The target is a DUF541 domain-containing protein from Halobacteria: MYEIAADPRTNRLHLSFTGRMDRAEMETAADETVAAAERLRDGFDIVNDLSGFTPPSPEAAEPIKRAQAELKEMGVDRVVRVTDGETSQVVVNAFERRSQDVGYSGETADSVAEAERKLDEKEVAGYASA

The starting binder is an 89-residue minibinder: SSLKEKALEFLDALVKDKKKKDELKNIFLKAADDIEEEVKKVPNEEEAKKKKEEMVKIKAKQLYQDVKKKGGKKSEEEFVILFMFAMLN

Predicted structure:
Amino acid sequence: MYEIAADPRTNRLHLSFTGRMDRAEMETAADETVAAAERLRDGFDIVNDLSGFTPPSPEAAEPIKRAQAELKEMGVDRVVRVTDGETSQVVVNAFERRSQDVGYSGETADSVAEAERKLDEKEVAGYASA
Amino acid sequence: SSLKEKALEFLDALVKDKKKKDELKNIFLKAADDIEEEVKKVPNEEEAKKKKEEMVKIKAKQLYQDVKKKGGKKSEEEFVILFMFAMLN
């Protein structure tokens, strides 16, 4: 299962993945993620909630790399990945390696609320430093 | 990332007890080396990919037994899926 939402007010893409997804579902999610990002501006951030995501077969991970490459081209700035356990950390590590391969990296957080606070804090710190 | 780096990253994510992690490190490194050595012997790219997947699964089952002895709580199926995801991505 997956949920994808673009929020133009914060210029953020919100992703949530739960349970096991096969290759076809991963391809659909990847396509929808890229489509949602088109509603955002260059320099958008991502909150990727991987809590409860069960990794699929290895071949089902290929759509993830494609989406990450497209998101890099569309101007992704920061990504914060949400994890709540050992299984989520293994998955987070694989997502991070793939994103590093295409030229961006991210942070981790224990909750969506923490992820949003991290993004908010950098925006405020940048303003205060001006 | 090399297969060795992926294997150690997986171990670090899976096993938090430093003593148990240190005791498992060499067998994870050896498993990664064995896979790499066997895959290098296969010149055809598609056959090498298939060989790699096969060996990663075999090594996952062997490593599962060692992790289980150290108090690992995941099922064999769950462990194998996670290890294959980590090593092949």

The site on the target is mostly helical. One side runs from the loop residues T54 to S57 into the helix bearing P58, A61 and K65, with R20 on a nearby loop. The other is a helical stretch from E86 to R98, where V90, V91, A94 and F95 offer nonpolar surface. The binder meets it mainly with helix 1 (K6, E9, F10, A13), helix 4 (I81 to L88) and the terminal N89. All structures and effects on binding described here are computational predictions, not measurements. The starting binder is the current lead until a mutant surpasses it.

The first mutant changes E to D at position 9 and A to L at position 86. Binder E9 lies against target N93 and forms a salt bridge with R97, to which A86 makes a backbone hydrogen bond. With these substitutions, engagement will likely be severely impaired. No reliable pose emerges. A shortened acid or a crowded position 86 could each be responsible.

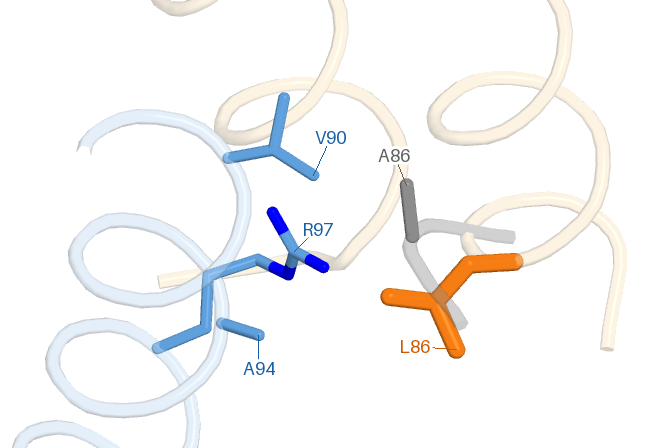
A to L at position 86, overlaid on the earlier pose near V90, A94 and R97, with the old side chain gray, the new one orange and target residues blue. Each close-up shows one of several predicted models, with close polar atoms joined by dashes; the text follows the consensus of the predictions, so the two can differ.

Next come L to A at position 82 and N to L at position 89. Binder L82 rests on target P55, T87 and V90, while N89 touches A61 and hydrogen bonds to R98. According to the prediction, the pair makes the binder far worse at holding the target. Its placement becomes uncertain, perhaps because nonpolar bulk and a polar side chain are lost together.

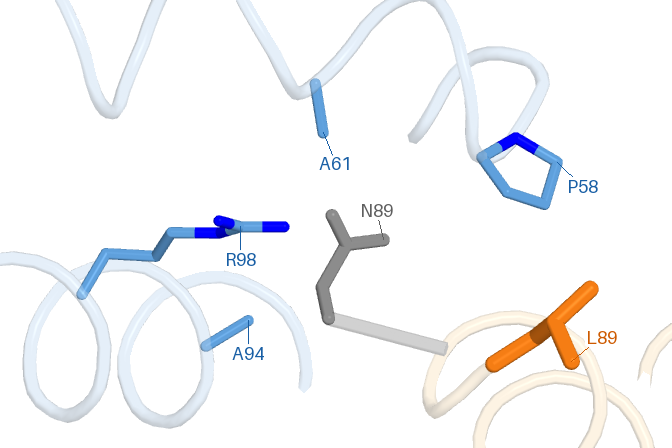
N to L at position 89, overlaid on the earlier pose near target P58, A61, A94 and R98.

A single substitution, F to W at position 10, enlarges the ring that sits on target V90. This mutant is predicted to bind much worse. The model cannot settle on a complex, suggesting that the larger ring is hard to accommodate in this lead.

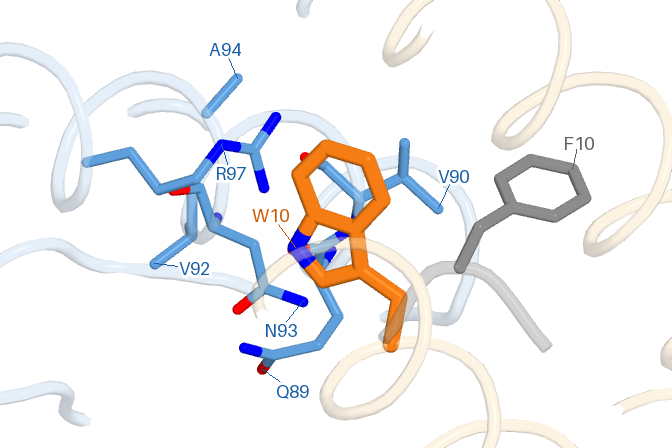
F to W at position 10, overlaid on the earlier pose near target V90, N93 and R97.

F to M at position 10 is paired with A to L at position 86, altering the residues that meet target V90 and R97. Introducing them sharply lowers the expected affinity. There is no trustworthy pose, and the loss of the ring cannot be separated from the added bulk at 86.

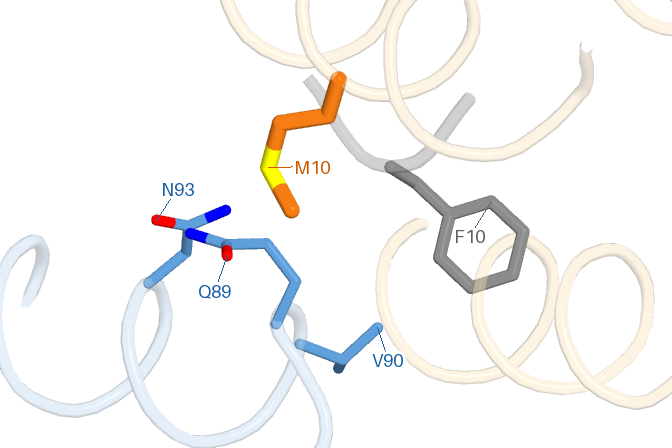
F to M at position 10, with target Q89, V90 and N93.

The next mutant carries D to E at position 22, which has no stable target contact, and I to N at position 81, which leans on target P55. Its computed binding is stronger than that of the current lead. E22 stays out of contact, and N81 only grazes target R20 and P55. Elsewhere, binder A13 reaches target V90, and F85 gains F95 and a backbone hydrogen bond to R98, while K74 lets go of E86 and T87, and L82 of T87. A small reseating of the binder may explain the gain. Both substitutions enter the lead.

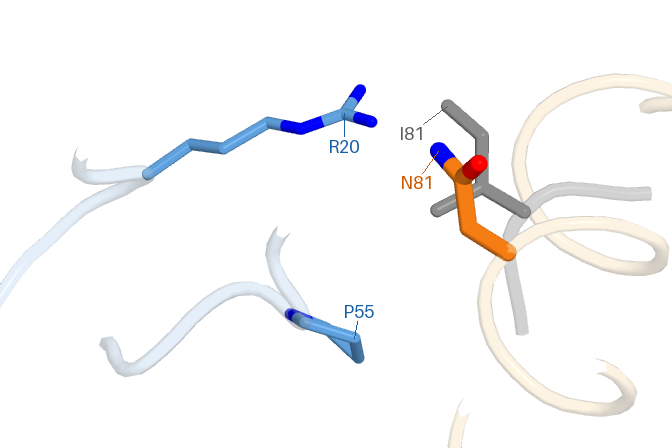
I to N at position 81, with target R20 and P55.

F to W at position 10, over target V90, now comes with E to D at position 77, which brushes target R20. If the binder takes on both, its engagement will likely be impaired. W10 still lies on V90, but D77 loses contact. Binder L14 and K16 find new partners, while E9 leaves target N93, A13 leaves V90, and F85 loses its hydrogen bond to R98. The larger ring may be displacing helix 1.

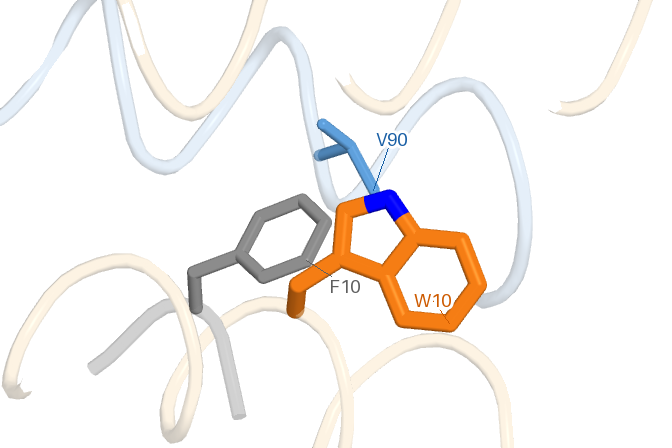
F to W at position 10, with target V90.

K to H at position 6 and E to R at position 9 change two neighbors of target R97: K6 lies against it despite their shared charge, and E9 pairs with it. The prediction makes this binder much worse at holding the target. No dependable pose remains. Replacing a salt bridge with two facing arginines is a plausible cause.

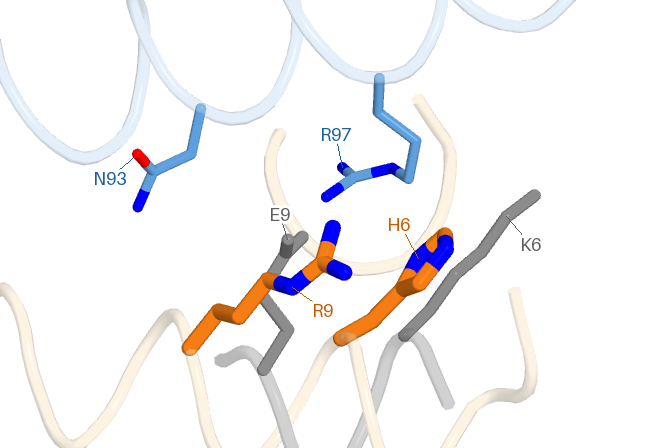
E to R at position 9 and K to H at position 6, with target N93 and R97.

N to L at position 81 replaces the side chain that skims target R20 and P55. This mutant is expected to bind better. L81 settles against R20, probably because arginine has a hydrocarbon stem as well as a charged tip, and leucine can pack along it. The lead takes on L81.

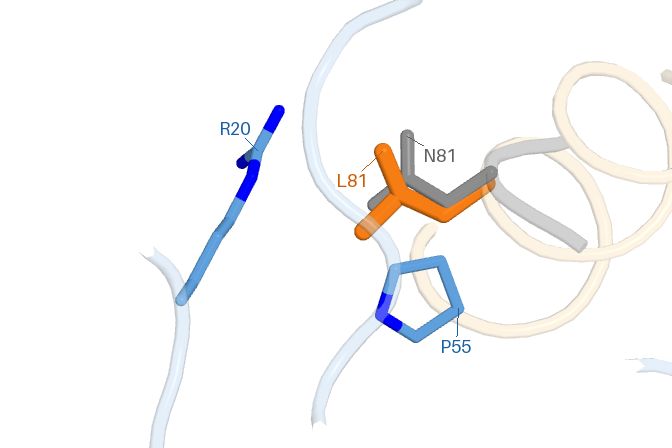
N to L at position 81, with target R20 and P55.

N to F at position 89 puts a ring where the lead touches target R98. Introducing it greatly lowers the predicted affinity. The binder has no convincing placement, so there are no contacts to explain the loss.

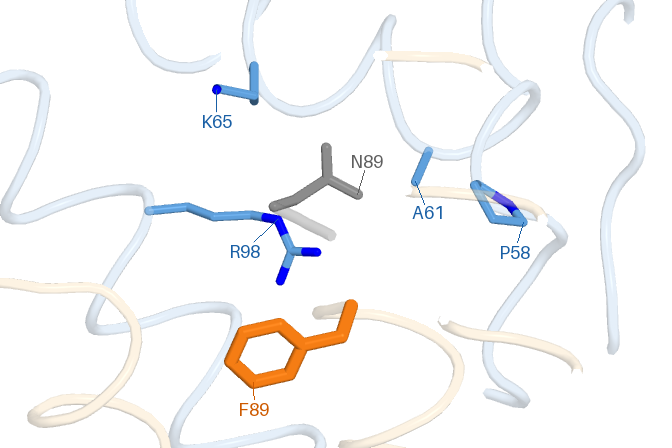
N to F at position 89, overlaid on the earlier pose near target P58, A61, K65 and R98.

L to I at position 14 alters a residue with no lasting target contact. Modelled binding is on par with that of the current lead. I14 just reaches target V90, apparently too lightly to matter, and the lead keeps L14.

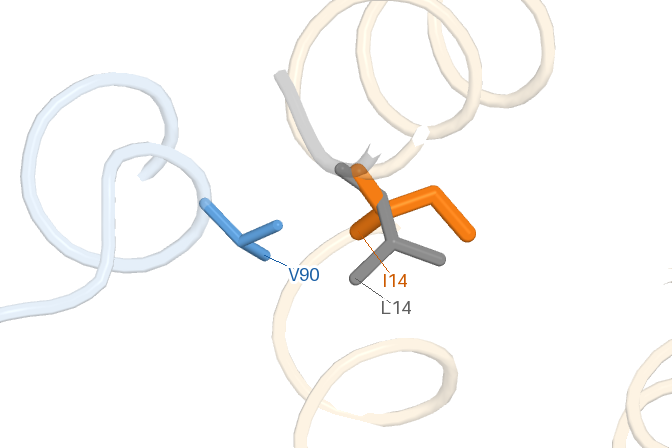
L to I at position 14, with target V90.

Another mutant makes E to Q at position 9 and A to Q at position 13. Binder E9 meets target N93 and R97, and A13 sits on Q89 and V90. With both, engagement will likely be badly impaired. The pose is unresolved. Glutamine cannot form the salt bridge at 9, and it may be too long or polar at 13.

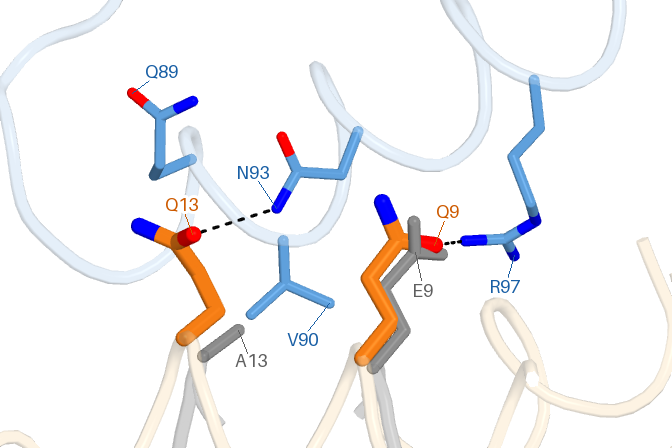
A to Q at position 13 and E to Q at position 9, with target Q89, V90, N93 and R97.

L to Q at position 81 and N to D at position 89 change the residues resting on target R20 and R98, respectively. According to the prediction, the binder is no better or worse at holding the target. Q81 hydrogen bonds to R20, while D89 forms a salt bridge with R97 and a backbone hydrogen bond to K65. These polar links may simply offset the packing they replace. The lead is unchanged.

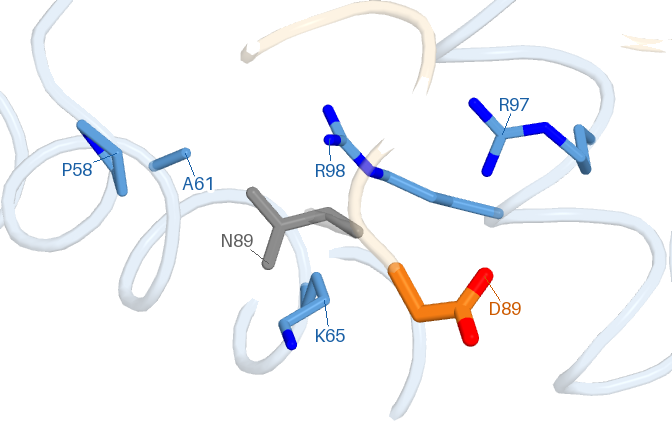
N to D at position 89, with target K65, R97 and R98.

Three substitutions follow: K to E at position 6, K to E at position 49 and A to L at position 86. Binder K6 and A86 both meet target R97, and K49, on helix 3, forms a salt bridge with E62. The mutant is computed to bind far worse. E6 gains a salt bridge with R97, and L86 keeps its backbone bond and adds A94, but E49 has no partner and A13 slips off V90. Repulsion between E49 and the acidic target surface, or crowding by L86, may outweigh the attractive new contacts.

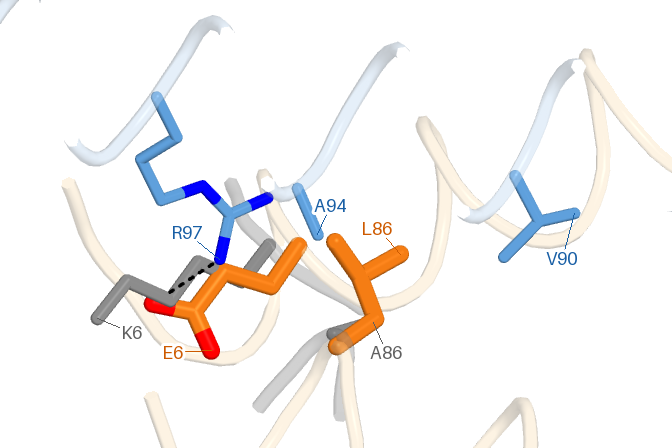
A to L at position 86 and K to E at position 6, with target V90, A94 and R97.

E to D at position 77 and L to F at position 81 both alter residues that touch target R20. Introducing them lowers the expected affinity considerably. Neither stays on R20, and F81 lies on P55 and S57 instead. Binder A13, K49 and E53 also lose their contacts with target V90, E62 and P58, suggesting that the ring may shift the whole binder.

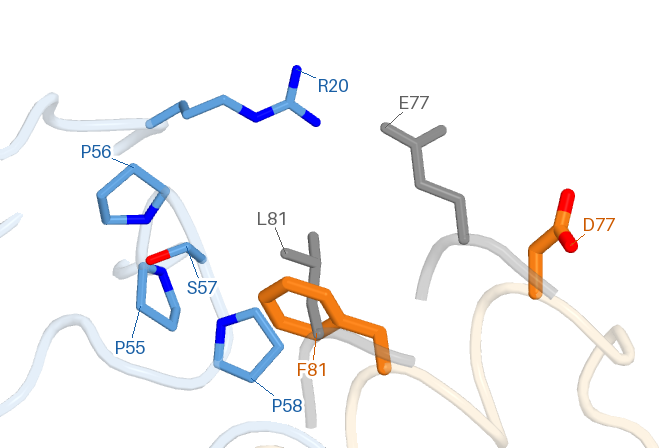
L to F at position 81 and E to D at position 77, with target R20, P55 and S57.

The next mutant combines L to M at position 82, F to Y at position 85 and N to I at position 89. Binder L82 covers target P55 and V90, N89 touches R98, and F85 nestles among residues including P55, A61, V91, A94 and F95. Predicted binding is much weaker than that of the current lead. I89 spreads onto P58 and A61, but M82 touches only T87, and Y85, though hydrogen bonded to R98, loses target F53 and F95. A hydroxyl may be ill suited to this nonpolar pocket.

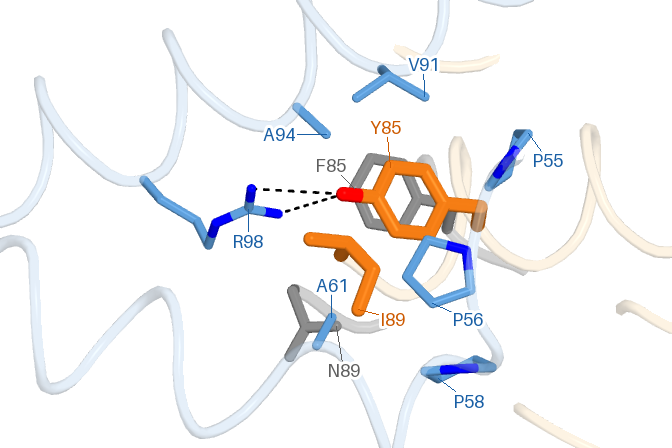
F to Y at position 85 and N to I at position 89, with target P55, A61, V91, A94 and R98.

K to I at position 6, beside target R97, is joined by L to I at position 14, which makes no consistent contact. If the binder takes on both, its engagement will likely be enhanced. I6 packs against R97 without the repulsion, and I14 lies on V90. Since I14 alone changed little in this same lead, position 6 probably contributes more. Both are carried forward.

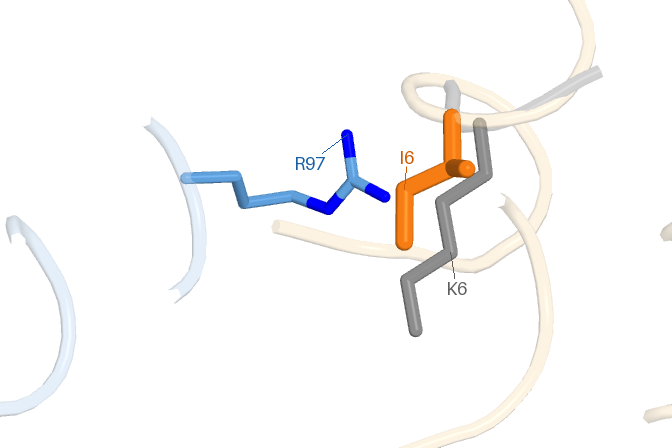
K to I at position 6, with target R97.

Now come A to V at position 13, M to E at position 84 and N to F at position 89. Binder A13 rests on target Q89 and V90, M84 on P58, and N89 only lightly meets E62, K65 and R98. The prediction makes this binder better at holding the target. V13 packs on E86 and Q89, and E84 hardly reaches P58. F89 fits among P58, A61, I64, K65, A94, F95 and R98, with backbone hydrogen bonds to K65 and R98. Binder K74 regains its salt bridge with E86, though K49 loses its own and I14 leaves V90. Burying the ring looks valuable, but F89 alone fared badly earlier, so any benefit seems to depend on the other substitutions. All three join the lead.

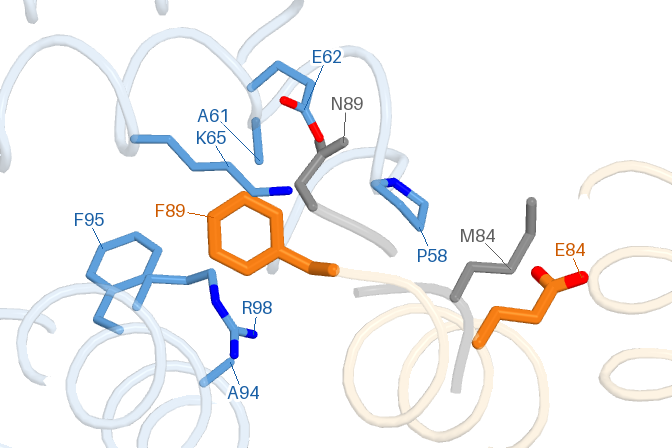
N to F at position 89 and M to E at position 84, with target P58, A61, K65, F95 and R98.

E to Y at position 9, L to T at position 82 and F to Y at position 85 alter the salt bridge to target R97, the packing on P55, T87 and V90, and the ring in the pocket. This mutant is expected to bind much worse. Y9 keeps N93 and hydrogen bonds to the backbone of target Q89, but abandons R97. T82 loses T87, and Y85 loses P58, A61 and F95. Lost charge pairing and looser packing probably both contribute.

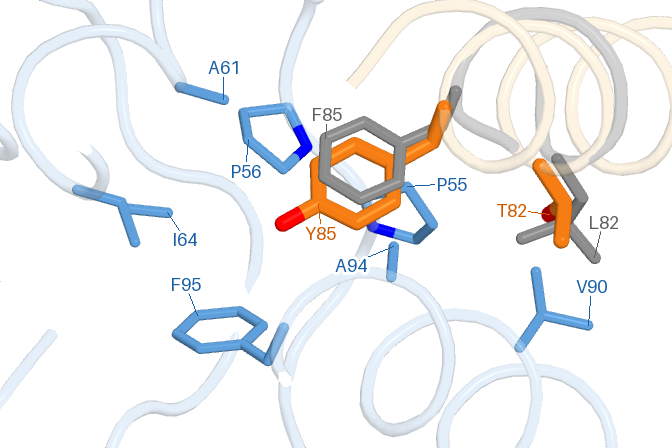
F to Y at position 85 and L to T at position 82, with target P55, A61, V90, A94 and F95.

E to H at position 53, F to I at position 85 and L to Y at position 88 change an acid close to target E59, the pocket ring and a residue on P58. Introducing them steeply lowers the computed affinity. H53 makes no stable contact and Y88 stays on P58, but I85 retains only P55, which binder L81 and L82 both leave. Isoleucine seems too small to fill the pocket.

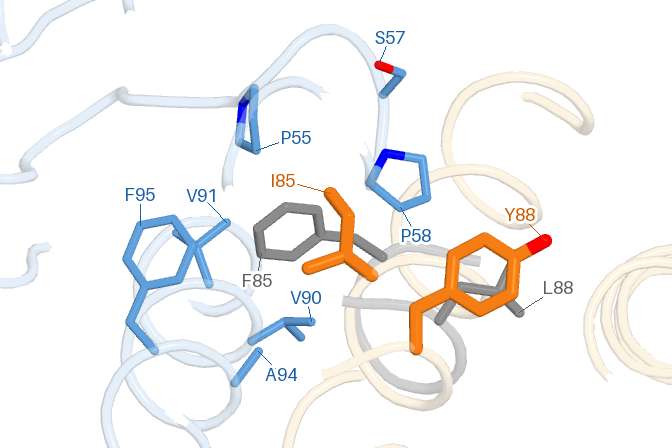
F to I at position 85 and L to Y at position 88, with target P55, P58, V91, A94 and F95.

The best design overall carries I6, V13, I14, E22, L81, E84 and F89, and is predicted to bind far better than the start, with a confidently modelled interface: SSLKEIALEFLDVIVKDKKKKEELKNIFLKAADDIEEEVKKVPNEEEAKKKKEEMVKIKAKQLYQDVKKKGGKKSEEEFVLLFEFAMLF

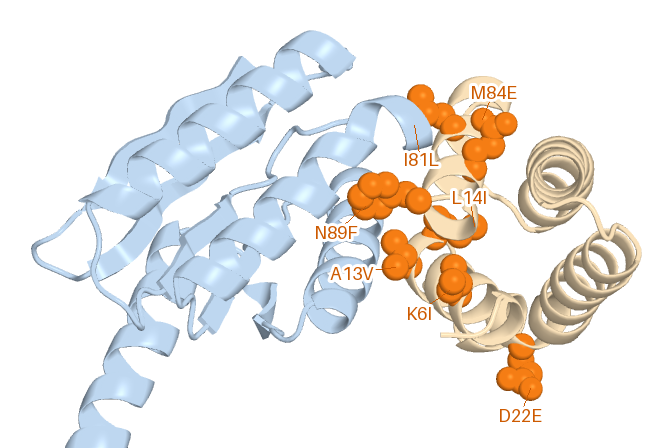
The final complex, with the target pale blue, the binder pale orange and side chains that differ from the start as orange spheres.

For this target, the predictions favor a nonpolar core supported by well-placed charge. Binder F85 fills the pocket around target P55, A61, V91, A94 and F95, with L82 alongside and L88 on P58. F89 can extend that core toward I64 and K65, but only in a suitable background. On helix 1, the favored arrangement is F10 on target V90, a compact nonpolar residue at 13, and E9 paired with R97. The target's arginines also offer packing surface, used by I6 at R97 and L81 at R20.

The predictions discourage tryptophan at 10 and, with less certainty because these substitutions never appear alone, replacing E9, L82 or F85, enlarging A86, or placing a ring at 81. A new salt bridge or hydrogen bond does not by itself ensure better predicted binding, so each is best judged by what happens to the rest of the interface.